A nanobody against an archaeal ACT domain-containing protein

A phenylalanine sits on a strand in the middle of our site, with leucine and methionine on a neighbouring helix and a glutamate in a loop. The target is an ACT domain-containing protein from Archaea, possibly just one domain of it, and the binder is a 126-residue nanobody. Every structure and binding effect here is computed, and none is measured.

Target sequence: MMEIVSVFIQNMPGRLSQIMRELERFAIHGFSISDAGDFGIVQLCVEEPRAAMERLKQHDLIAHLTPALGIGKGDMNTVIEAFEEAGINIDEAIYAAIIDGEPMAVLKVSDTEHALDVLESTGITYR

Starting nanobody: QVQLQESGGGLVQAGGSLRLSCAASGGDSFIFTMAWFRQAPGKAREFAAGIAIIIRYTDYEDSVKGRFTISRDNAKNTMYLQMNSLKPEDTAVYYCAASTRFSNFLNFGEEGMDYWGKGTQVTVSS

In silico complex, binder last:
């Protein structure tokens, strides 16, 4: 089970550059950006997510951790069907991540414990 | 508007090395992806090397893999292509390209690029 760093940004020039500067020593495996006009949320799949979050908070950025599941791209159709059948929503996703050289999707789901039970029953490897 | 300026092209003998530079300037948009394309005489322009900037992921066309290395200096907003063990078939105009679209930051195809440089000639003699 992984954790995503979510960063709330206001519509200010250079905030994304600030995040990249502060996380220079961290490996970022993937990201997504949700833009809502005056503000946005940057979601980062990053090495050492708690340390990365604390680094950002020390520099006046609003950041938090969210539990997430890493799924290999080749397994995504099976996982989507299984979650749909089990009533599990995918709330947020980073669909273009590279982790240890493998293309992956990183998913935030509505019911983490239920999602883990479903994945165990499928035999799909997850992170 | 992002403007891309290539430099470092020239004439070199087979087996030699060149380092290309691409400086990005202007525009207010964050650059998510940069790449080098090349066009040999009488051929279509083709992908050579690319970099996804946030995740520092690089990819190469098979014929240059192991010989070419793409890198970027974020402070200077400049991308480099180190070309070693050059062959006559590497002779081409080399173009720098960039994308400001975050949703397709791993798309190194021509259709994924928003801005293009004017190109720099690389000639590798036998």
């Amino acid at each position: 089970m992984m954790e995503i760093v979510s960063v709330f940004i206001q519509n200010m020039p250079g905030r994304l550059s600030q995040i990249m500067r502060e996380l220079e020593r961290f490996a970022i495996h993937g990201f997504s950006i949700s833009d809502a006009g005056d503000f946005g949320i940057v979601q980062l799949c990053v090495e050492e997510p708690r340390a990365a979050m604390e680094r950002l908070k020390q520099h006046d950025l609003i950041a938090h951790l969210t539990p997430a599941l890493g799924i290999g791209k080749g397994d995504m159709n099976t996982v989507i069907e299984a979650f749909e059948e089990a009533g599990i929503n995918i709330d947020e996703a980073i669909y273009a991540a590279i982790i240890d050289g493998e293309p992956m999707a990183v998913l935030k789901v509505s019911d983490t414990e239920h999602a883990l039970d479903v994945l165990e029953s499928t035999g799909i490897t997850y992170r | 508007q992002v403007q891309l300026q290539e430099s470092g092209g020239g004439l070199v003998q087979a087996g030699g090395s060149l380092r290309l530079s691409c400086a990005a300037s202007g525009g207010d948009s964050f650059i998510f992806t940069m790449a080098w394309f090349r066009q040999a005489p009488g051929k279509a322009r083709e992908f050579a090397a690319g970099i996804a900037i946030i995740i520092r992921y690089t990819d190469y066309e098979d014929s240059v893999k192991g010989r070419f290395t793409i890198s970027r200096d974020n402070a200077k907003n400049t991308m480099y292509l180190q070309m070693n063990s050059l062959k006559p078939e590497d002779t081409a105009v080399y173009y720098c390209a960039a994308s400001t679209r975050f949703s397709n930051f791993l798309n190194f195809g021509e259709e994924g690029m928003d801005y293009w440089g004017k190109g720099t000639q690389v000639t590798v003699s036998s």

Numbering runs sequentially along each chain and follows no antibody scheme. The nanobody meets the target through Phe30 and Phe32 in CDR1, Ile54 to Tyr57 in CDR2, and Phe102, Phe105 and Leu106 in CDR3. Mutations are always in the nanobody, and each design is compared with the baseline, the best design so far.

Problem: Tell me what Phe102→Ile, in CDR3, does to predicted affinity.

Solution: It lowers it. Phe102 rests against the target's Ile33, and with isoleucine the nanobody has no reliable modelled pose. Both side chains are hydrophobic, so that property alone seems insufficient here. We keep the starting design.

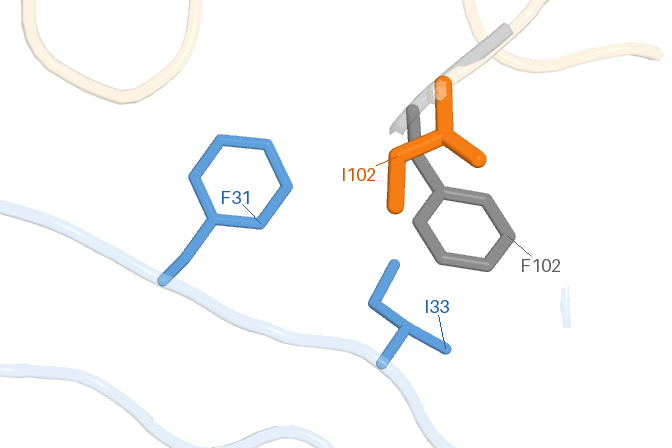
Phe102→Ile near target Phe31 and Ile33, with the old side chain gray, the new one orange and the target's residues blue. In every panel, a dashed line is a polar contact in that particular model; a bond that most other predictions lack is treated as absent in the text.

Problem: True or false: Arg56→Ala in CDR2, together with Leu106→Val in CDR3, is predicted to favor binding.

Solution: False; the pair strongly disfavors it. Arg56 hydrogen-bonds to the backbone of target Glu24, and Leu106 lies against target Ala96 and Ile98. Alanine's side chain cannot donate that bond, and valine has less reach than leucine. The pose becomes uncertain, and we cannot divide the blame.

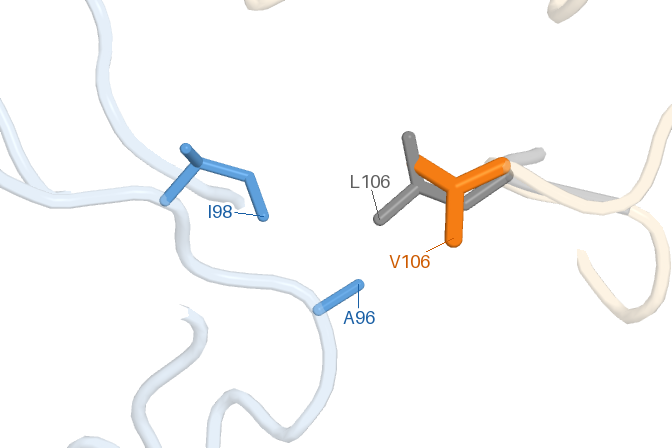
Leu106→Val beside target Ala96 and Ile98.

Problem: Does Arg56→Met alone improve predicted binding?

Solution: No, it makes it worse. The bond to target Glu24 disappears, and methionine finds no lasting contact in its place. It keeps much of arginine's length, which suggests that the hydrogen-bonding tip is what matters.

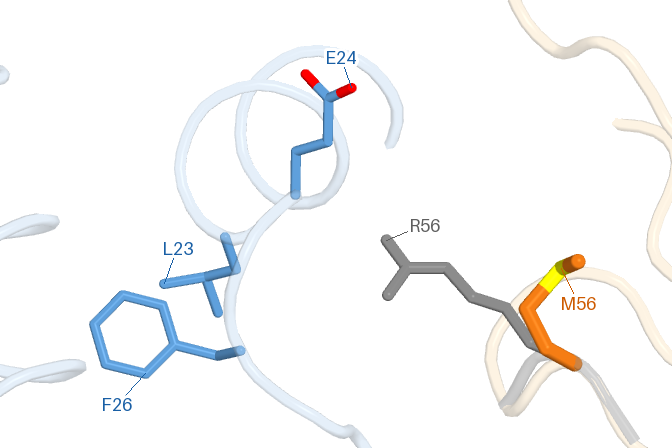
Arg56→Met near target Leu23, Glu24 and Phe26.

Problem: What do Tyr57→Glu in CDR2 and Phe102→Leu in CDR3 do to predicted affinity?

Solution: They lower it sharply. The original rings cover the target's Ile98 and Ile33 respectively, and without them no dependable pose emerges. A charge beside Ile98 may be costly, but neither mutation is tested alone.

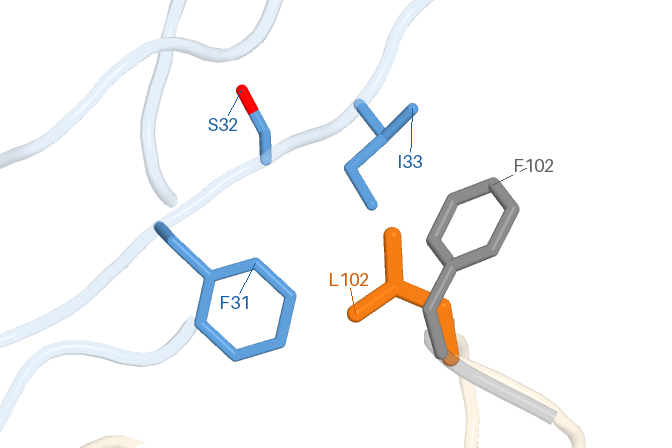
Phe102→Leu, with the variant laid onto the earlier design's pose, near target Phe31, Ser32 and Ile33.

Problem: True or false: Ser103→Glu with Met113→Phe, both in CDR3, should favor binding in the model.

Solution: True. Neither position touches the target steadily, before or after, so the contacts do not explain the gain. An effect on the loop's shape is possible, though we cannot credit either mutation separately. Both are carried into the new baseline.

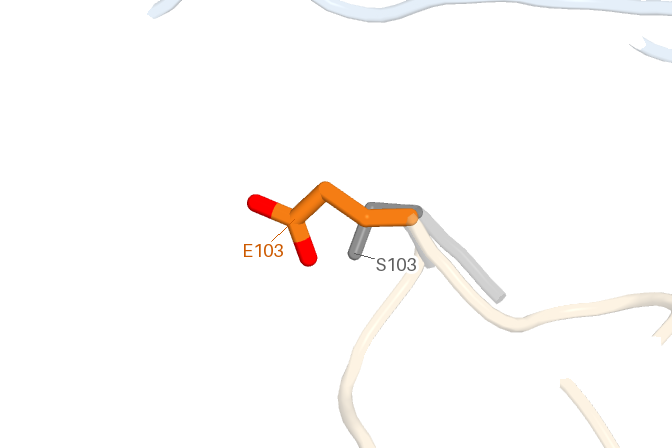
Ser103→Glu, with no target residue close enough to be drawn.

Problem: Do Ile54→Met and Ile55→Thr, in CDR2, improve predicted binding?

Solution: No, they are roughly neutral. Ile54 touches target Met20, Ile28 and Phe31, and methionine gives up Ile28. Ile55 spans target Ile28, His29, Gly30 and Ile98, while the smaller, more polar threonine keeps only Ile28 and His29. These neighbours appear to tolerate some lost packing, but the baseline stays.

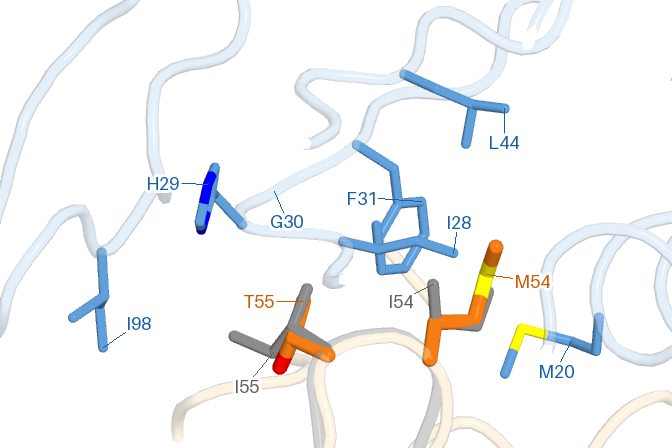
Ile54→Met and Ile55→Thr among target Met20, Ile28, His29, Gly30, Phe31 and Ile98.

Problem: Tell me how Phe105→Leu, in CDR3, changes predicted affinity.

Solution: It lowers it greatly. Phe105 sits against target Phe31 and Ala96, and with leucine the binder's placement becomes unreliable. A broad, flat ring probably fits against Phe31 in a way that a smaller, branched side chain cannot.

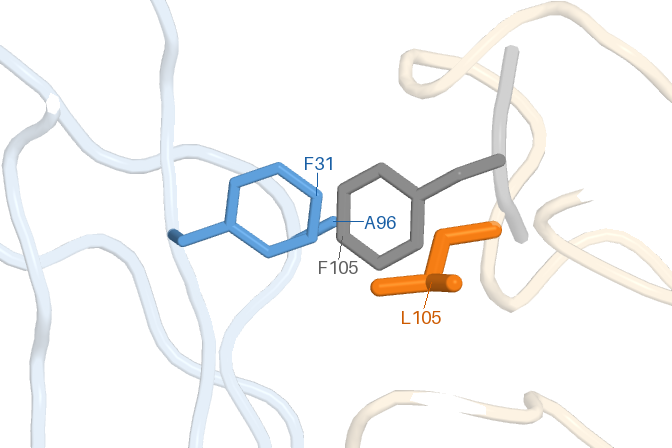
Phe105→Leu beside target Phe31 and Ala96.

Problem: True or false: Arg56→Tyr is expected to favor binding.

Solution: False; it heavily disfavors it, and no trustworthy pose remains. Tyrosine can donate a hydrogen bond, but its rigid ring presumably cannot bring the donor to the backbone of target Glu24 as flexible arginine does. It also lacks the positive charge.

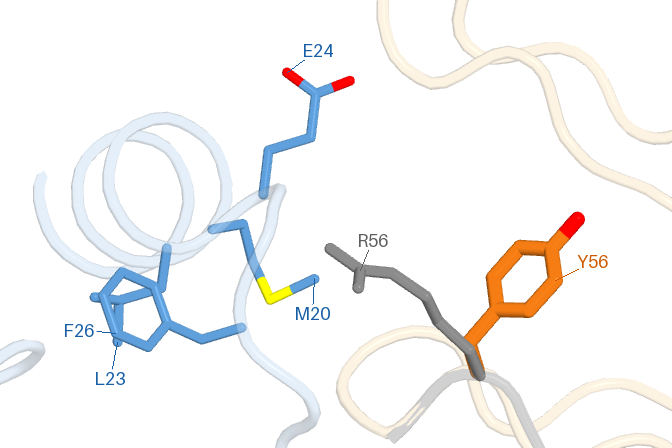
Arg56→Tyr, with the variant laid onto the earlier design's pose, near target Met20, Leu23, Glu24 and Phe26.

Problem: Does Phe30→Tyr in CDR1, combined with Arg56→Phe, improve predicted binding?

Solution: No, it makes it much worse, leaving the pose in doubt. In this baseline Phe30 leans on target Leu16, so tyrosine adds a hydroxyl near a hydrophobic surface. Yet phenylalanine at 56 cannot bond to target Glu24, which could be enough by itself. We learn little about Tyr30.

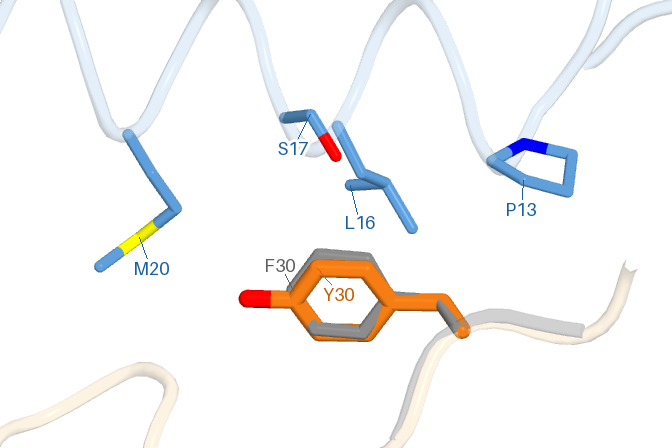
Phe30→Tyr, with the variant laid onto the earlier design's pose, near target Pro13, Leu16, Ser17 and Met20.

Problem: What happens to predicted affinity with Phe32→Leu in CDR1 and Arg56→Gly?

Solution: It falls steeply, and the model settles on no convincing pose. Phe32 bridges the target's helix and strand, touching Leu16, Phe31 and Ile33. Leucine offers less surface, and glycine removes the side chain that bonds to target Glu24. Either could be responsible.

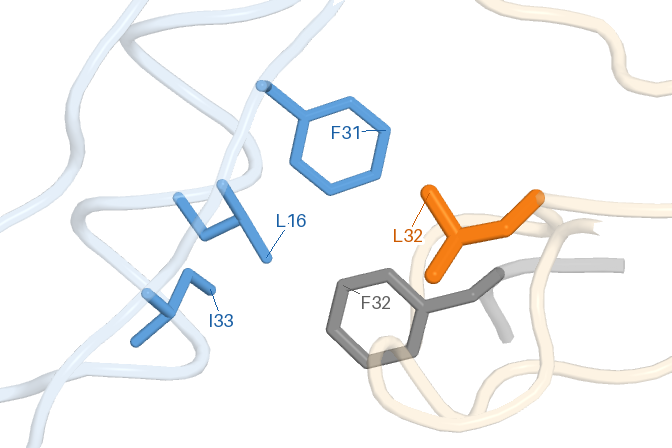
Phe32→Leu beside target Leu16, Phe31 and Ile33.

Problem: True or false: Phe102→Asp is predicted to favor binding.

Solution: True. In this baseline Phe102 touches target Phe31 and Ile33. Aspartate keeps only Ile33, while the nanobody's Ile54 gains contact with target Leu16. No salt bridge appears, and the contacts do not fully explain the result. Perhaps a short, polar side chain lets the binder settle differently. Isoleucine fared worse here, albeit on an earlier baseline, so simply removing the ring is unlikely to be the reason. Asp102 joins the baseline.

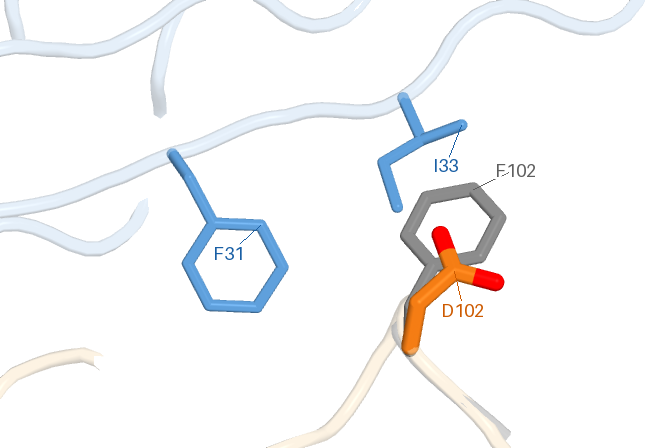
Phe102→Asp beside target Phe31 and Ile33.

Problem: Does Ile54→Val improve predicted binding?

Solution: No, it is about neutral. Valine, one carbon smaller, loses target Leu16 but still meets Met20, Ile28 and Phe31. The Leu16 contact therefore seems dispensable, and is a weak explanation for the gain with Asp102. We keep Ile54.

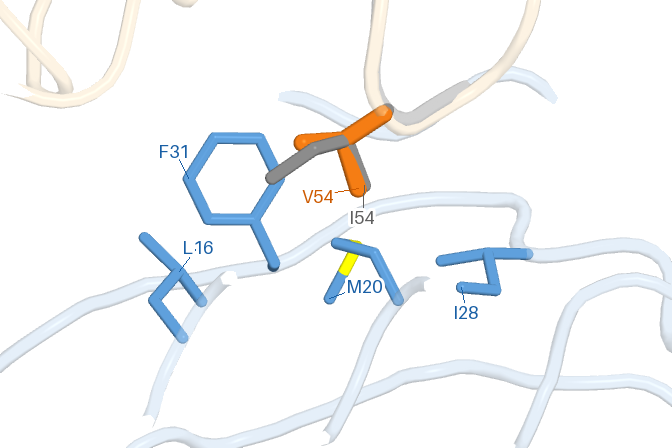
Ile54→Val among target Leu16, Met20, Ile28 and Phe31.

Problem: Tell me what Phe30→Ile does to predicted affinity.

Solution: It leaves it essentially unchanged. Phe30 now touches target Leu16 and Met20, whereas isoleucine reaches only Leu16, and the nanobody's Ile54 slips off Leu16. This part of the helix seems content with a hydrophobic partner that has no ring. The baseline stands.

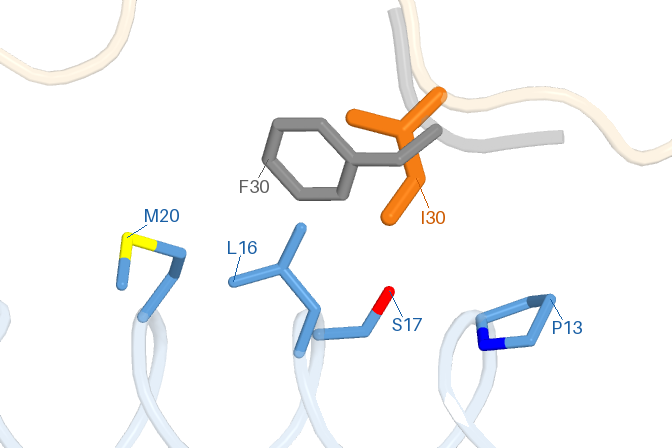
Phe30→Ile near target Pro13, Leu16, Ser17 and Met20.

Problem: True or false: Phe32→Ile should favor binding in the model.

Solution: False; it strongly disfavors it. Isoleucine keeps target Phe31 but loses Leu16 and Ile33. Elsewhere, the nanobody's Asp102 picks up target Phe31 and its Ile54 loses Leu16. With the mutation made alone, we can infer that position 32 needs the ring's breadth to span helix and strand.

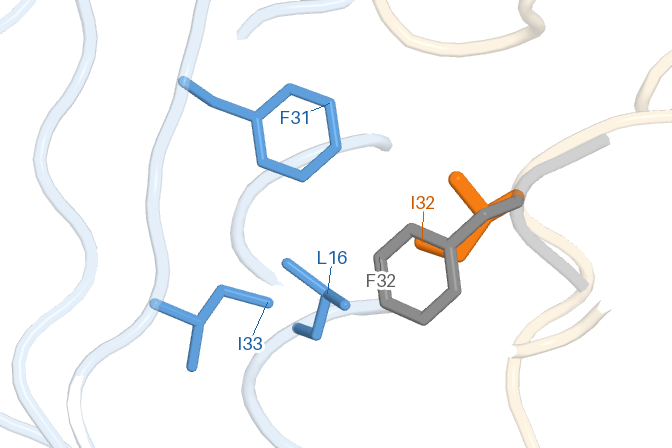
Phe32→Ile beside target Leu16, Phe31 and Ile33.

Problem: Do Phe105→Val and Leu106→Phe together improve predicted binding?

Solution: No, they make it far worse. Valine holds target Phe31 but loses Ala96. Leu106 touches only target Ile98 in this baseline, and phenylalanine adds Ala96 and Ala97. The effects cannot be separated, but given the result with leucine at 105, the likely lesson is that a ring next door cannot replace Phe105.

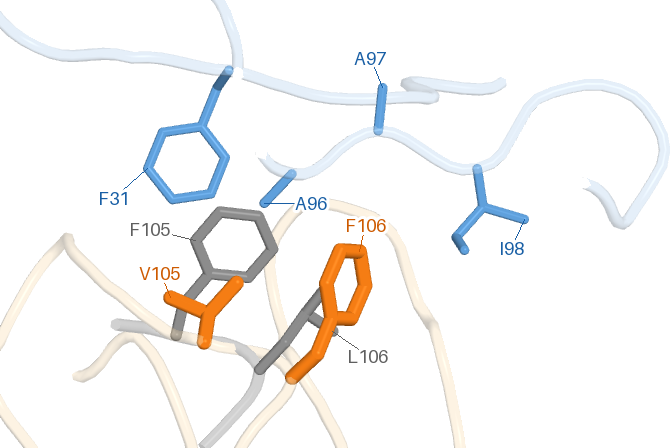
Phe105→Val and Leu106→Phe near target Phe31, Ala96, Ala97 and Ile98.

The best design overall carries Phe102→Asp, Ser103→Glu and Met113→Phe. It is predicted to bind far better than the start, and its interface is modelled with confidence.

Final nanobody: QVQLQESGGGLVQAGGSLRLSCAASGGDSFIFTMAWFRQAPGKAREFAAGIAIIIRYTDYEDSVKGRFTISRDNAKNTMYLQMNSLKPEDTAVYYCAASTRDENFLNFGEEGFDYWGKGTQVTVSS

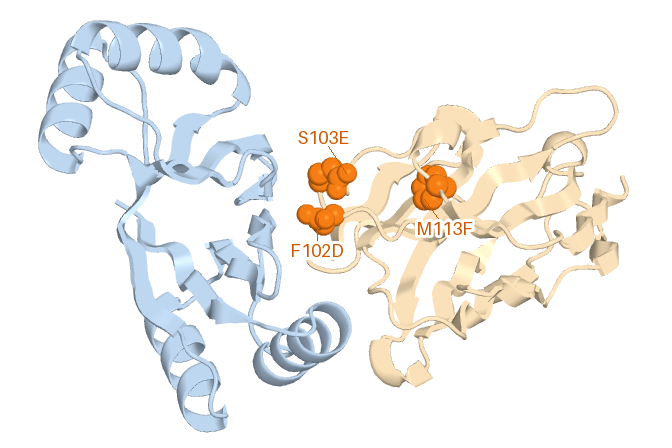
The whole final complex, with the target pale blue, the nanobody pale orange and the side chains that differ from the start as orange spheres.

So what does this target want? The predictions favor aromatic rings at binder positions 32 and 105, both against target Phe31, and arginine at 56 to hydrogen-bond to the backbone of target Glu24. Binder positions 30 and 54 accept other hydrophobic side chains, and 55 tolerates threonine alongside Met54. Tyr57 and Leu106 cover target Ile98, though neither is tested alone. In CDR3, the predictions prefer aspartate at 102, and Glu103 with Phe113 as a pair. They argue against isoleucine at 102, against trading the rings at 32 or 105 for smaller aliphatic side chains, and against replacing Arg56.